User: The target is the Maritalea "protein required for attachment to host cells".

Target sequence: MKPIITWLLVANGTEAKVYENTGPNKGLTPLSDHEHAREALKTGDIVANDRGRTFPSAGEGRSAMEQQTDPDDVEHQKFSREVAEHMNKAAQEKKFDRLIIAAPPQSLGEMRKHFNKHLEEKLHDDVPKDLTNIATADLPSYFKNMVVF

Starting minibinder: MKYLRARIYDEDGEYDVKYVPLYKDGTVSKIEYRGLSISAEYVEDRIRDYFRVRVRDENRGDKLLSDTSLLADSDREVEVYNFDGKLVAEMRVQ

Folding the sequences together gives this model.
Amino acid sequence: MKPIITWLLVANGTEAKVYENTGPNKGLTPLSDHEHAREALKTGDIVANDRGRTFPSAGEGRSAMEQQTDPDDVEHQKFSREVAEHMNKAAQEKKFDRLIIAAPPQSLGEMRKHFNKHLEEKLHDDVPKDLTNIATADLPSYFKNMVVF
Amino acid sequence: MKYLRARIYDEDGEYDVKYVPLYKDGTVSKIEYRGLSISAEYVEDRIRDYFRVRVRDENRGDKLLSDTSLLADSDREVEVYNFDGKLVAEMRVQ
């Protein structure tokens, strides 16, 4: 019987990691060719949006913060969109049968805005938690009550 | 018969509890409350059968907020956040 391929996407606003599971009690294998990380700054471009290079004056930045639009939020939204688009492509190419997503609520919500129908058909479960700092060997314990693990 | 017990929050942080019956005969259960659509559908699976529970935001074109797979004997508590990152529901099999 053909194994069911499950991918686990673990992400936040600045990084995304993908793992593969091939069945119950088979654990998780990192897929390094699908790992993403937001460049903190563009190579050759040291514009720290929020990182203190040529940062706008505090008065201007404070006004923007009062408008609830933070440059870091824009970059996190862009990253989340890019992650969703990569996952859309992988789903369309049938790289996995099921997708589980673990990400903090804001990243999860932003990614969901950009999911296409191919990915939505493969969504199996989501967890609104940032697990990007959890070692691969420890990840299964966070999903022990799910069908696939 | 088992139910999906959903605690659904309002803007002030107060909540009501709603129960969604979990049918195994292919009937899809659905409730709409406080701008949320919560549906549950039994899925026959090669590994283990489960209930697929989806929560959608009716105020944002029925965009998906949560898509979970719950075993009938699950003790899992599912937290649902809206697109602003605010907790809007907590659900479990009961």

Reply: All structures and binding effects here are model predictions, so experiments might show something different.

User: The first step changes binder serine 69 to arginine. On strand 6, the serine rests against target His124, hydrogen-bonds to its side chain and backbone, and bonds through its own backbone to target Asp125. How's binding affected?

Reply: Negatively, in the prediction, so the starting design stays. The variant has no reliable placement on the target. Arginine is probably too bulky for a site so close to the target's backbone.

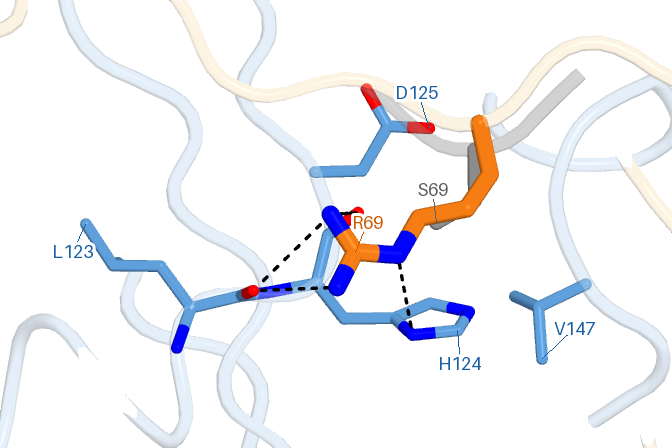
Binder serine 69 (gray) to arginine (orange), with target Leu123, His124, Asp125 and Val147 in blue. Here and below, any dashes link polar atoms that lie close in one sampled model; the description keeps to bonds found in a majority of the models.

User: Next door, binder Thr68 leans on target Asp125. Could changing threonine 68 to serine cost the binder some grip?

Reply: No, the predicted grip stays about as before, and the change is not kept. Serine only grazes target His124 and Asp125, which suggests that threonine's extra methyl group adds little.

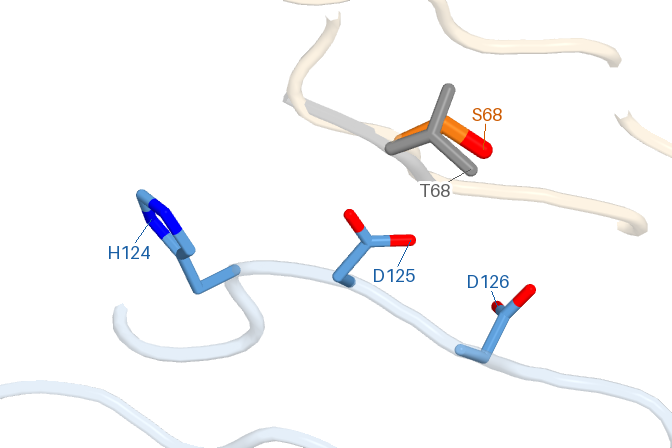
Binder threonine 68 to serine, with target His124, Asp125 and Asp126.

User: Binder Leu64, also on strand 6, brushes target Arg112 and Leu123. Characterise the effect of leucine 64 to glutamine.

Reply: Unfavourable: predicted binding suffers, and leucine stays. No dependable bound structure emerges, and leucine's faint contacts don't explain the loss. A polar side chain may support this stretch of the binder less well.

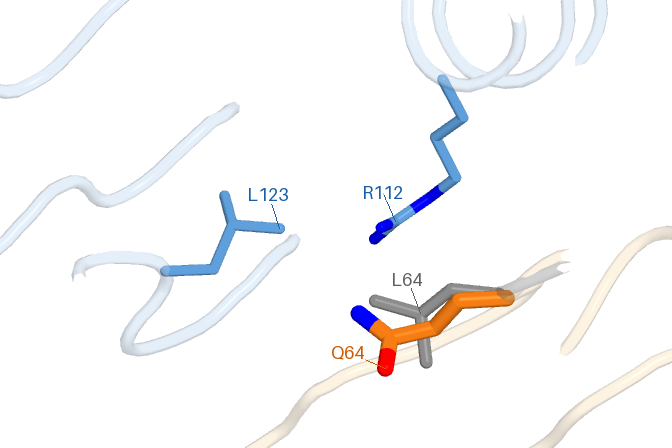
Binder leucine 64 to glutamine, overlaid on the earlier design's pose, with target Arg112 and Leu123.

User: In a binder loop, Arg46 lies against target Met1 and Ile4 and hydrogen-bonds to the backbone of Lys2. Is arginine 46 to glutamate harmful or helpful to the complex?

Reply: Harmful, as modelled, so arginine remains. The variant's placement is uncertain. Glutamate is shorter and cannot donate a hydrogen bond from its charged side chain, so it probably holds the target's N-terminal segment poorly.

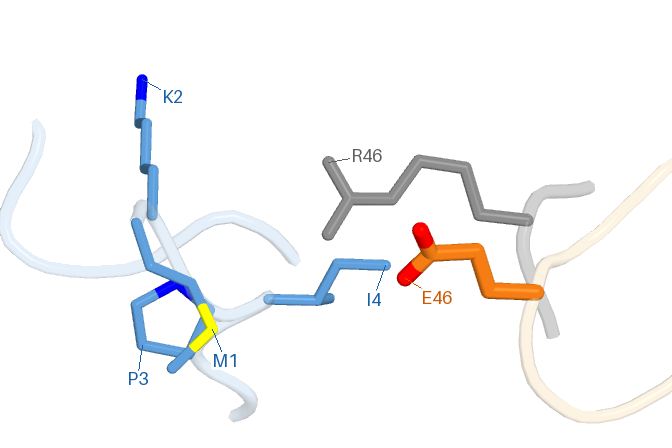
Binder arginine 46 to glutamate, with target Met1, Lys2, Pro3 and Ile4.

User: Binder Glu79, on strand 7, just reaches target Pro128. Is glutamate 79 to lysine an upgrade or a downgrade for binding?

Reply: A predicted downgrade, and it is dropped. There is no trustworthy complex to inspect. Reversing the charge might disturb the binder or its approach to the target, but the original contact offers no explanation.

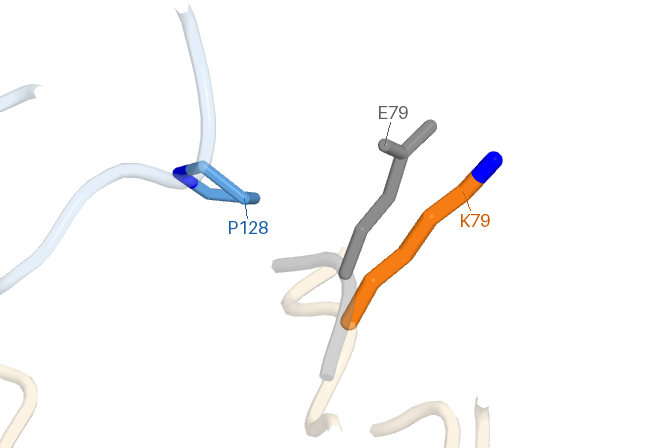
Binder glutamate 79 to lysine, with target Pro128.

User: At that same spot by target Pro128, does glutamate 79 to tryptophan hurt binding?

Reply: Yes, it hurts predicted binding badly, so the starting design is still the best design so far. Again the binder finds no clear placement. With both a cation and a large aromatic faring worse, glutamate may have a role that its target contacts don't reveal.

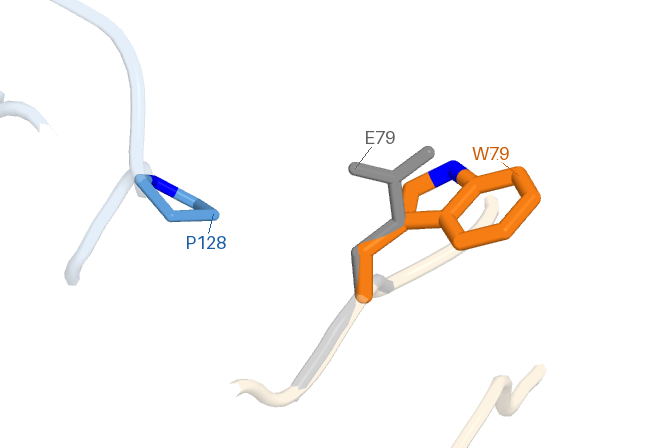
Binder glutamate 79 to tryptophan, overlaid on the earlier design's pose, with target Pro128.

User: Back on strand 6, binder Asp67 uses its backbone to hydrogen-bond with target Asp126. How's binding affected by aspartate 67 to threonine?

Reply: Positively, by a large predicted margin, making this the best design so far. Threonine keeps the backbone bonds and nestles against target Leu123 and His124. Binder Leu64 also gains contact with target Glu120, while binder Arg52 loses its bond to the target's Leu123 backbone. Threonine's branched shape suits strands and likely steadies the pairing, and removing a negative charge near target Asp125 and Asp126 may help too.

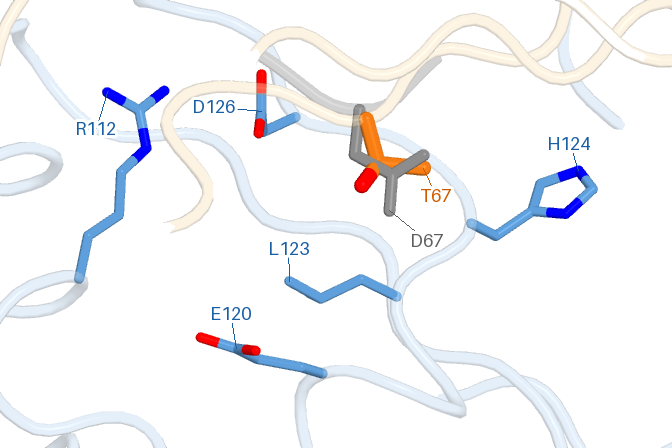
Binder aspartate 67 to threonine, with target Arg112, Glu120, Leu123, His124 and Asp126.

User: In this design, binder Thr68 skims target His124, Asp125 and Asp126. Could threonine 68 to serine loosen the grip now?

Reply: No, the modelled grip is much the same, and Thr68 stays. Serine lightly meets target His124 and Asp125, so the methyl group again seems dispensable.

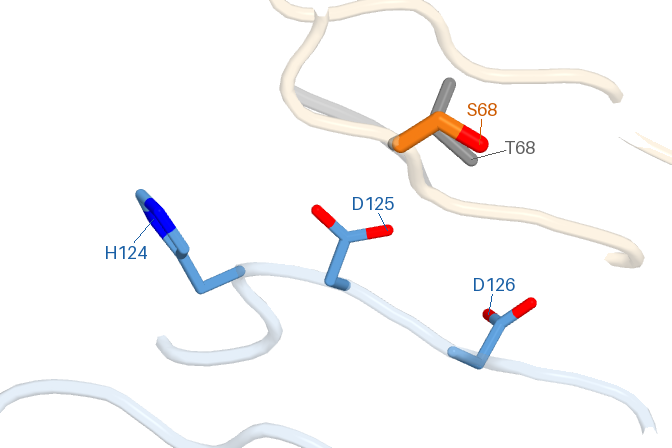
Binder threonine 68 to serine, beside target His124, Asp125 and Asp126.

User: Binder Thr67 sits against target Leu123 and His124 while pairing with Asp126. Characterise the effect of threonine 67 to glutamine.

Reply: Strongly unfavourable: computed binding suffers, so threonine is retained. Glutamine preserves the bonds to target Asp126, touches Leu123 and even hydrogen-bonds to its backbone, but no longer rests on His124. Since glutamine is also neutral, threonine's advantage probably depends on shape and goes beyond the removal of charge.

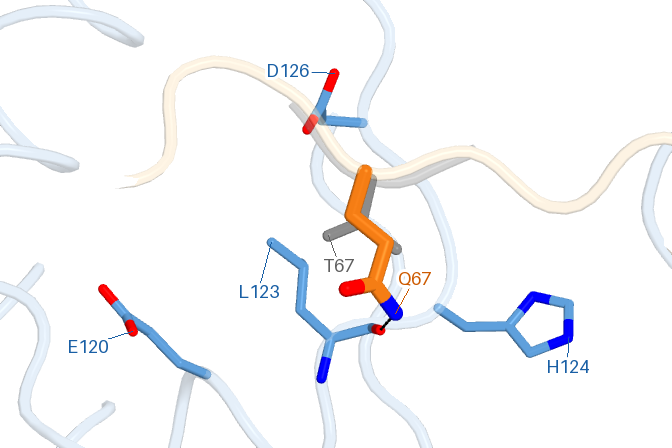
Binder threonine 67 to glutamine, with target Glu120, Leu123, His124 and Asp126.

User: The binder's own Met1 is in a loop with no lasting target contact. Is methionine 1 to proline harmful or helpful?

Reply: Helpful, according to the prediction, and Pro1 joins Thr67 in the best design so far. Proline makes no lasting contact either, but binder Lys63 gains a hydrogen bond to the backbone of target Phe115 and a salt bridge with target Glu120. Any effect appears indirect, and the contacts don't show how it arises.

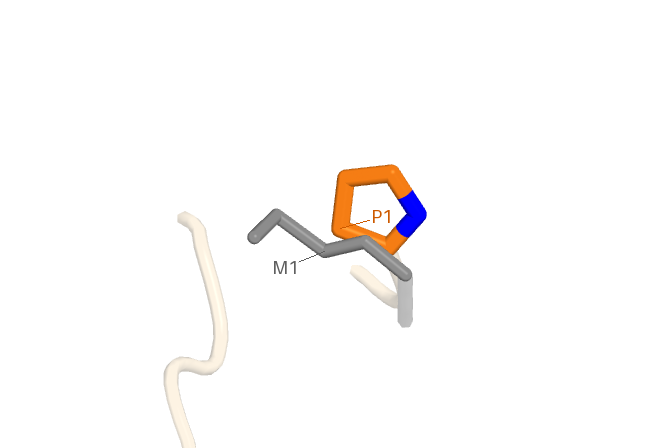
Binder methionine 1 to proline, with no target residue near enough to draw.

User: On strand 6, the backbone of binder Leu65 hydrogen-bonds to target Arg112. Is leucine 65 to aspartate an upgrade or a downgrade?

Reply: A steep downgrade in predicted binding, so leucine stays. Aspartate keeps that bond and adds close contact and a salt bridge with target Arg112. Binder Ile47 gains contact with target Ile4, but binder Thr67 loses its hold on target His124. Aspartate is a poor strand former and costly to strip of water, which may outweigh the new charge pair.

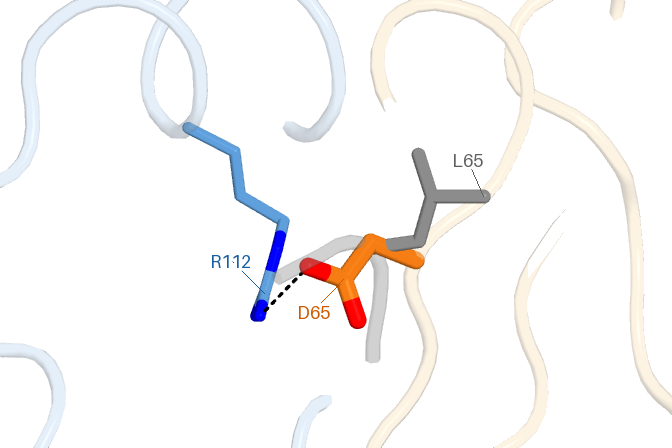
Binder leucine 65 to aspartate, with target Arg112.

User: Binder Leu71, in a loop, has only glancing contact with target Asn145. Does leucine 71 to tyrosine hurt binding?

Reply: No, predicted binding is essentially unchanged, and the change is left behind. Tyrosine lies against target Asn145 and Met146, but this added contact may be too exposed to count for much.

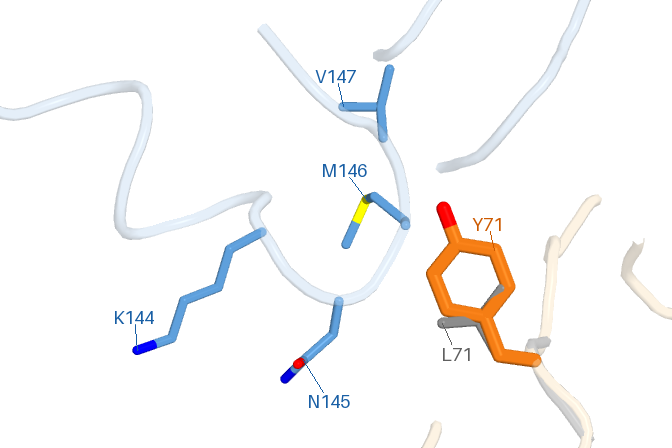
Binder leucine 71 to tyrosine, with target Lys144, Asn145, Met146 and Val147.

User: The binder's loop residue Phe83 rests on target Arg112 and Lys113. How's binding affected by phenylalanine 83 to lysine?

Reply: Very negatively, as computed, so phenylalanine remains. Lysine scarcely reaches target Lys113, and binder Lys63 loses its links to target Phe115 and Glu120. An aromatic ring can lie along the hydrocarbon stems of basic residues, whereas another positive charge is probably repelled.

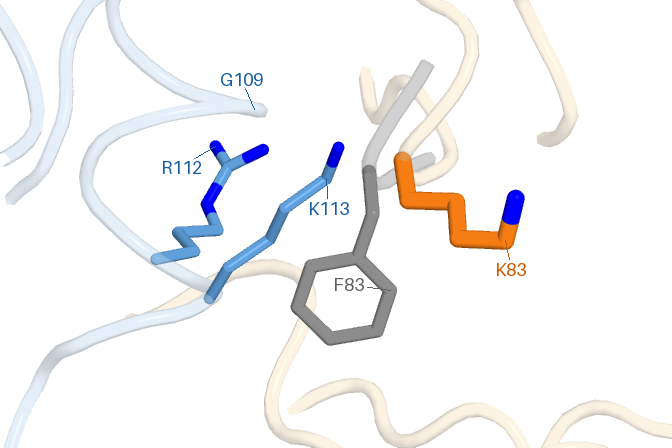
Binder phenylalanine 83 to lysine, with target Gly109, Arg112 and Lys113.

User: Binder Ser69 still touches target His124 and hydrogen-bonds with it and Asp125. Could serine 69 to alanine cost some grip?

Reply: No, the expected grip holds about level, and serine is kept. Alanine sits against target His124 and bonds through its backbone to His124 and Asp125, though binder Lys63 loses its bond to target Phe115. Set beside the arginine result, this suggests that small size matters more than the hydroxyl.

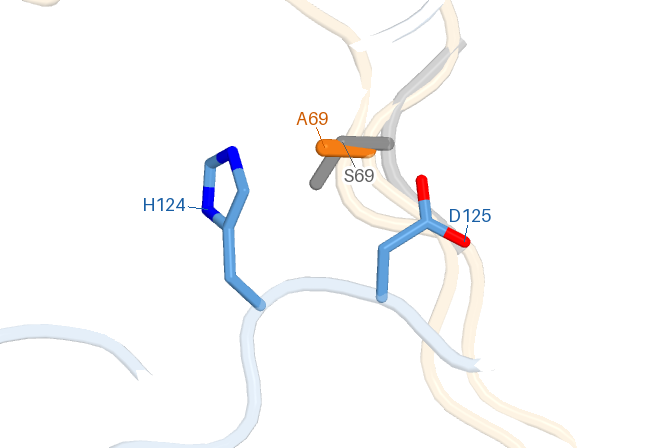
Binder serine 69 to alanine, with target His124 and Asp125.

User: With Pro1 in the binder, Thr67 still contacts target Leu123, His124 and Asp126. Characterise threonine 67 to glutamine in this setting.

Reply: Unfavourable again: predicted binding suffers greatly, and threonine stays. Glutamine bonds to target Leu123 and Asp126 as before and misses His124. Binder Asp75 gains a hydrogen bond to target Asn145, but binder Lys63 lets go of target Lys113, Phe115 and Glu120. The repeat supports a preference for a compact, branched side chain.

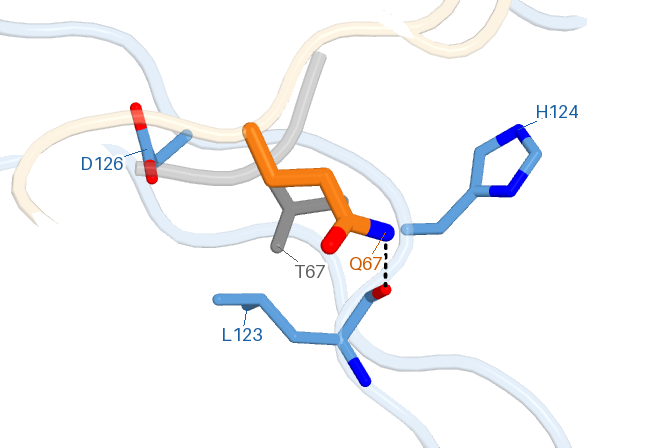
Binder threonine 67 to glutamine, with target Leu123, His124 and Asp126.

User: Binder Thr68 now only brushes target His124 and Asp125. Is threonine 68 to alanine harmful or helpful?

Reply: Neither; it is predicted to be roughly neutral and is not adopted. Alanine makes the same faint contacts. Binder Ser66 gains a hydrogen bond to target Asp126, while binder Lys63 comes off target Lys113. As with serine, trimming this side chain seems to cost little.

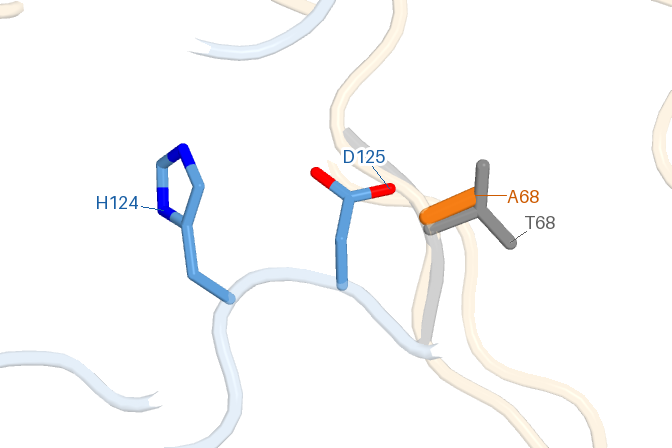
Binder threonine 68 to alanine, with target His124 and Asp125.

User: From a loop, binder Arg76 forms a salt bridge with target Asp125 and leans on Met146. Is arginine 76 to tryptophan an upgrade or a downgrade?

Reply: A large predicted downgrade, so arginine stays. Tryptophan lies against target Asn145 and Met146, and binder Leu71 and Asp75 gain contacts with that asparagine, but the salt bridge is gone. Binder Tyr50 also loses contact with target His124, and binder Lys63 its bond to target Phe115. The added contacts apparently cannot replace the charge pairing.

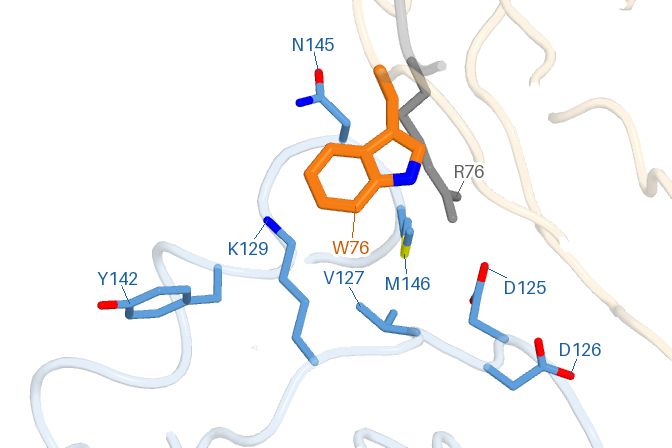
Binder arginine 76 to tryptophan, with target residues including Asp125, Asp126, Asn145 and Met146.

User: Which design is best overall?

Reply: The one carrying aspartate 67 to threonine and methionine 1 to proline. It is predicted to bind far better than the starting design, and its interface is modelled with confidence.

Final sequence: PKYLRARIYDEDGEYDVKYVPLYKDGTVSKIEYRGLSISAEYVEDRIRDYFRVRVRDENRGDKLLSTTSLLADSDREVEVYNFDGKLVAEMRVQ

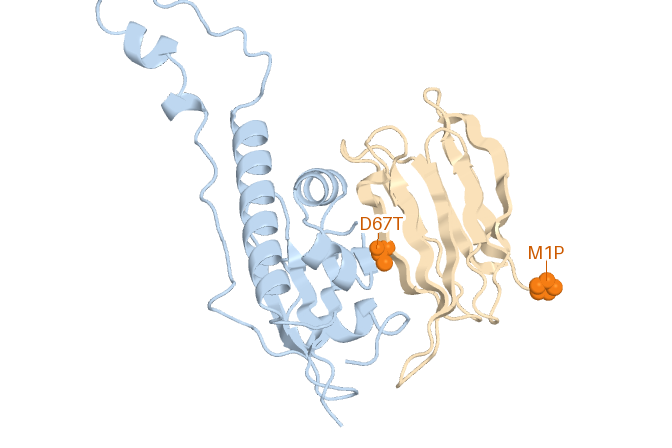
The final complex, with the target pale blue, the binder pale orange and the changed binder side chains, Pro1 and Thr67, as orange spheres.

User: What does this target want from a binder?

Reply: The predictions favour a binder strand running along target Leu123 to Asp126, held by backbone hydrogen bonds. On that strand, position 67 does best with compact, branched threonine, well ahead of aspartate or glutamine. Position 69 suits a small residue such as serine or alanine, and position 68 accepts threonine, serine or alanine. Leucine is preferred over glutamine at 64 and over aspartate at 65.

Around the strand, they favour binder Arg76 pairing with target Asp125, the ring of binder Phe83 against target Arg112 and Lys113, and binder Arg46 along the target's N-terminus. The final model also has salt bridges from binder Lys63 to target Glu120 and from binder Asp45 to target Arg98, though no step changes either position. Binder Pro1 and Glu79 are preferred for reasons the contacts leave open.

The predictions argue against bulk at binder position 69, a positive charge at 83, a negative charge at 46, and trading the salt bridge at 76 for an aromatic ring. A new hydrogen bond or salt bridge is not enough to improve predicted binding when the side chain that brings it seems to fit the strand poorly.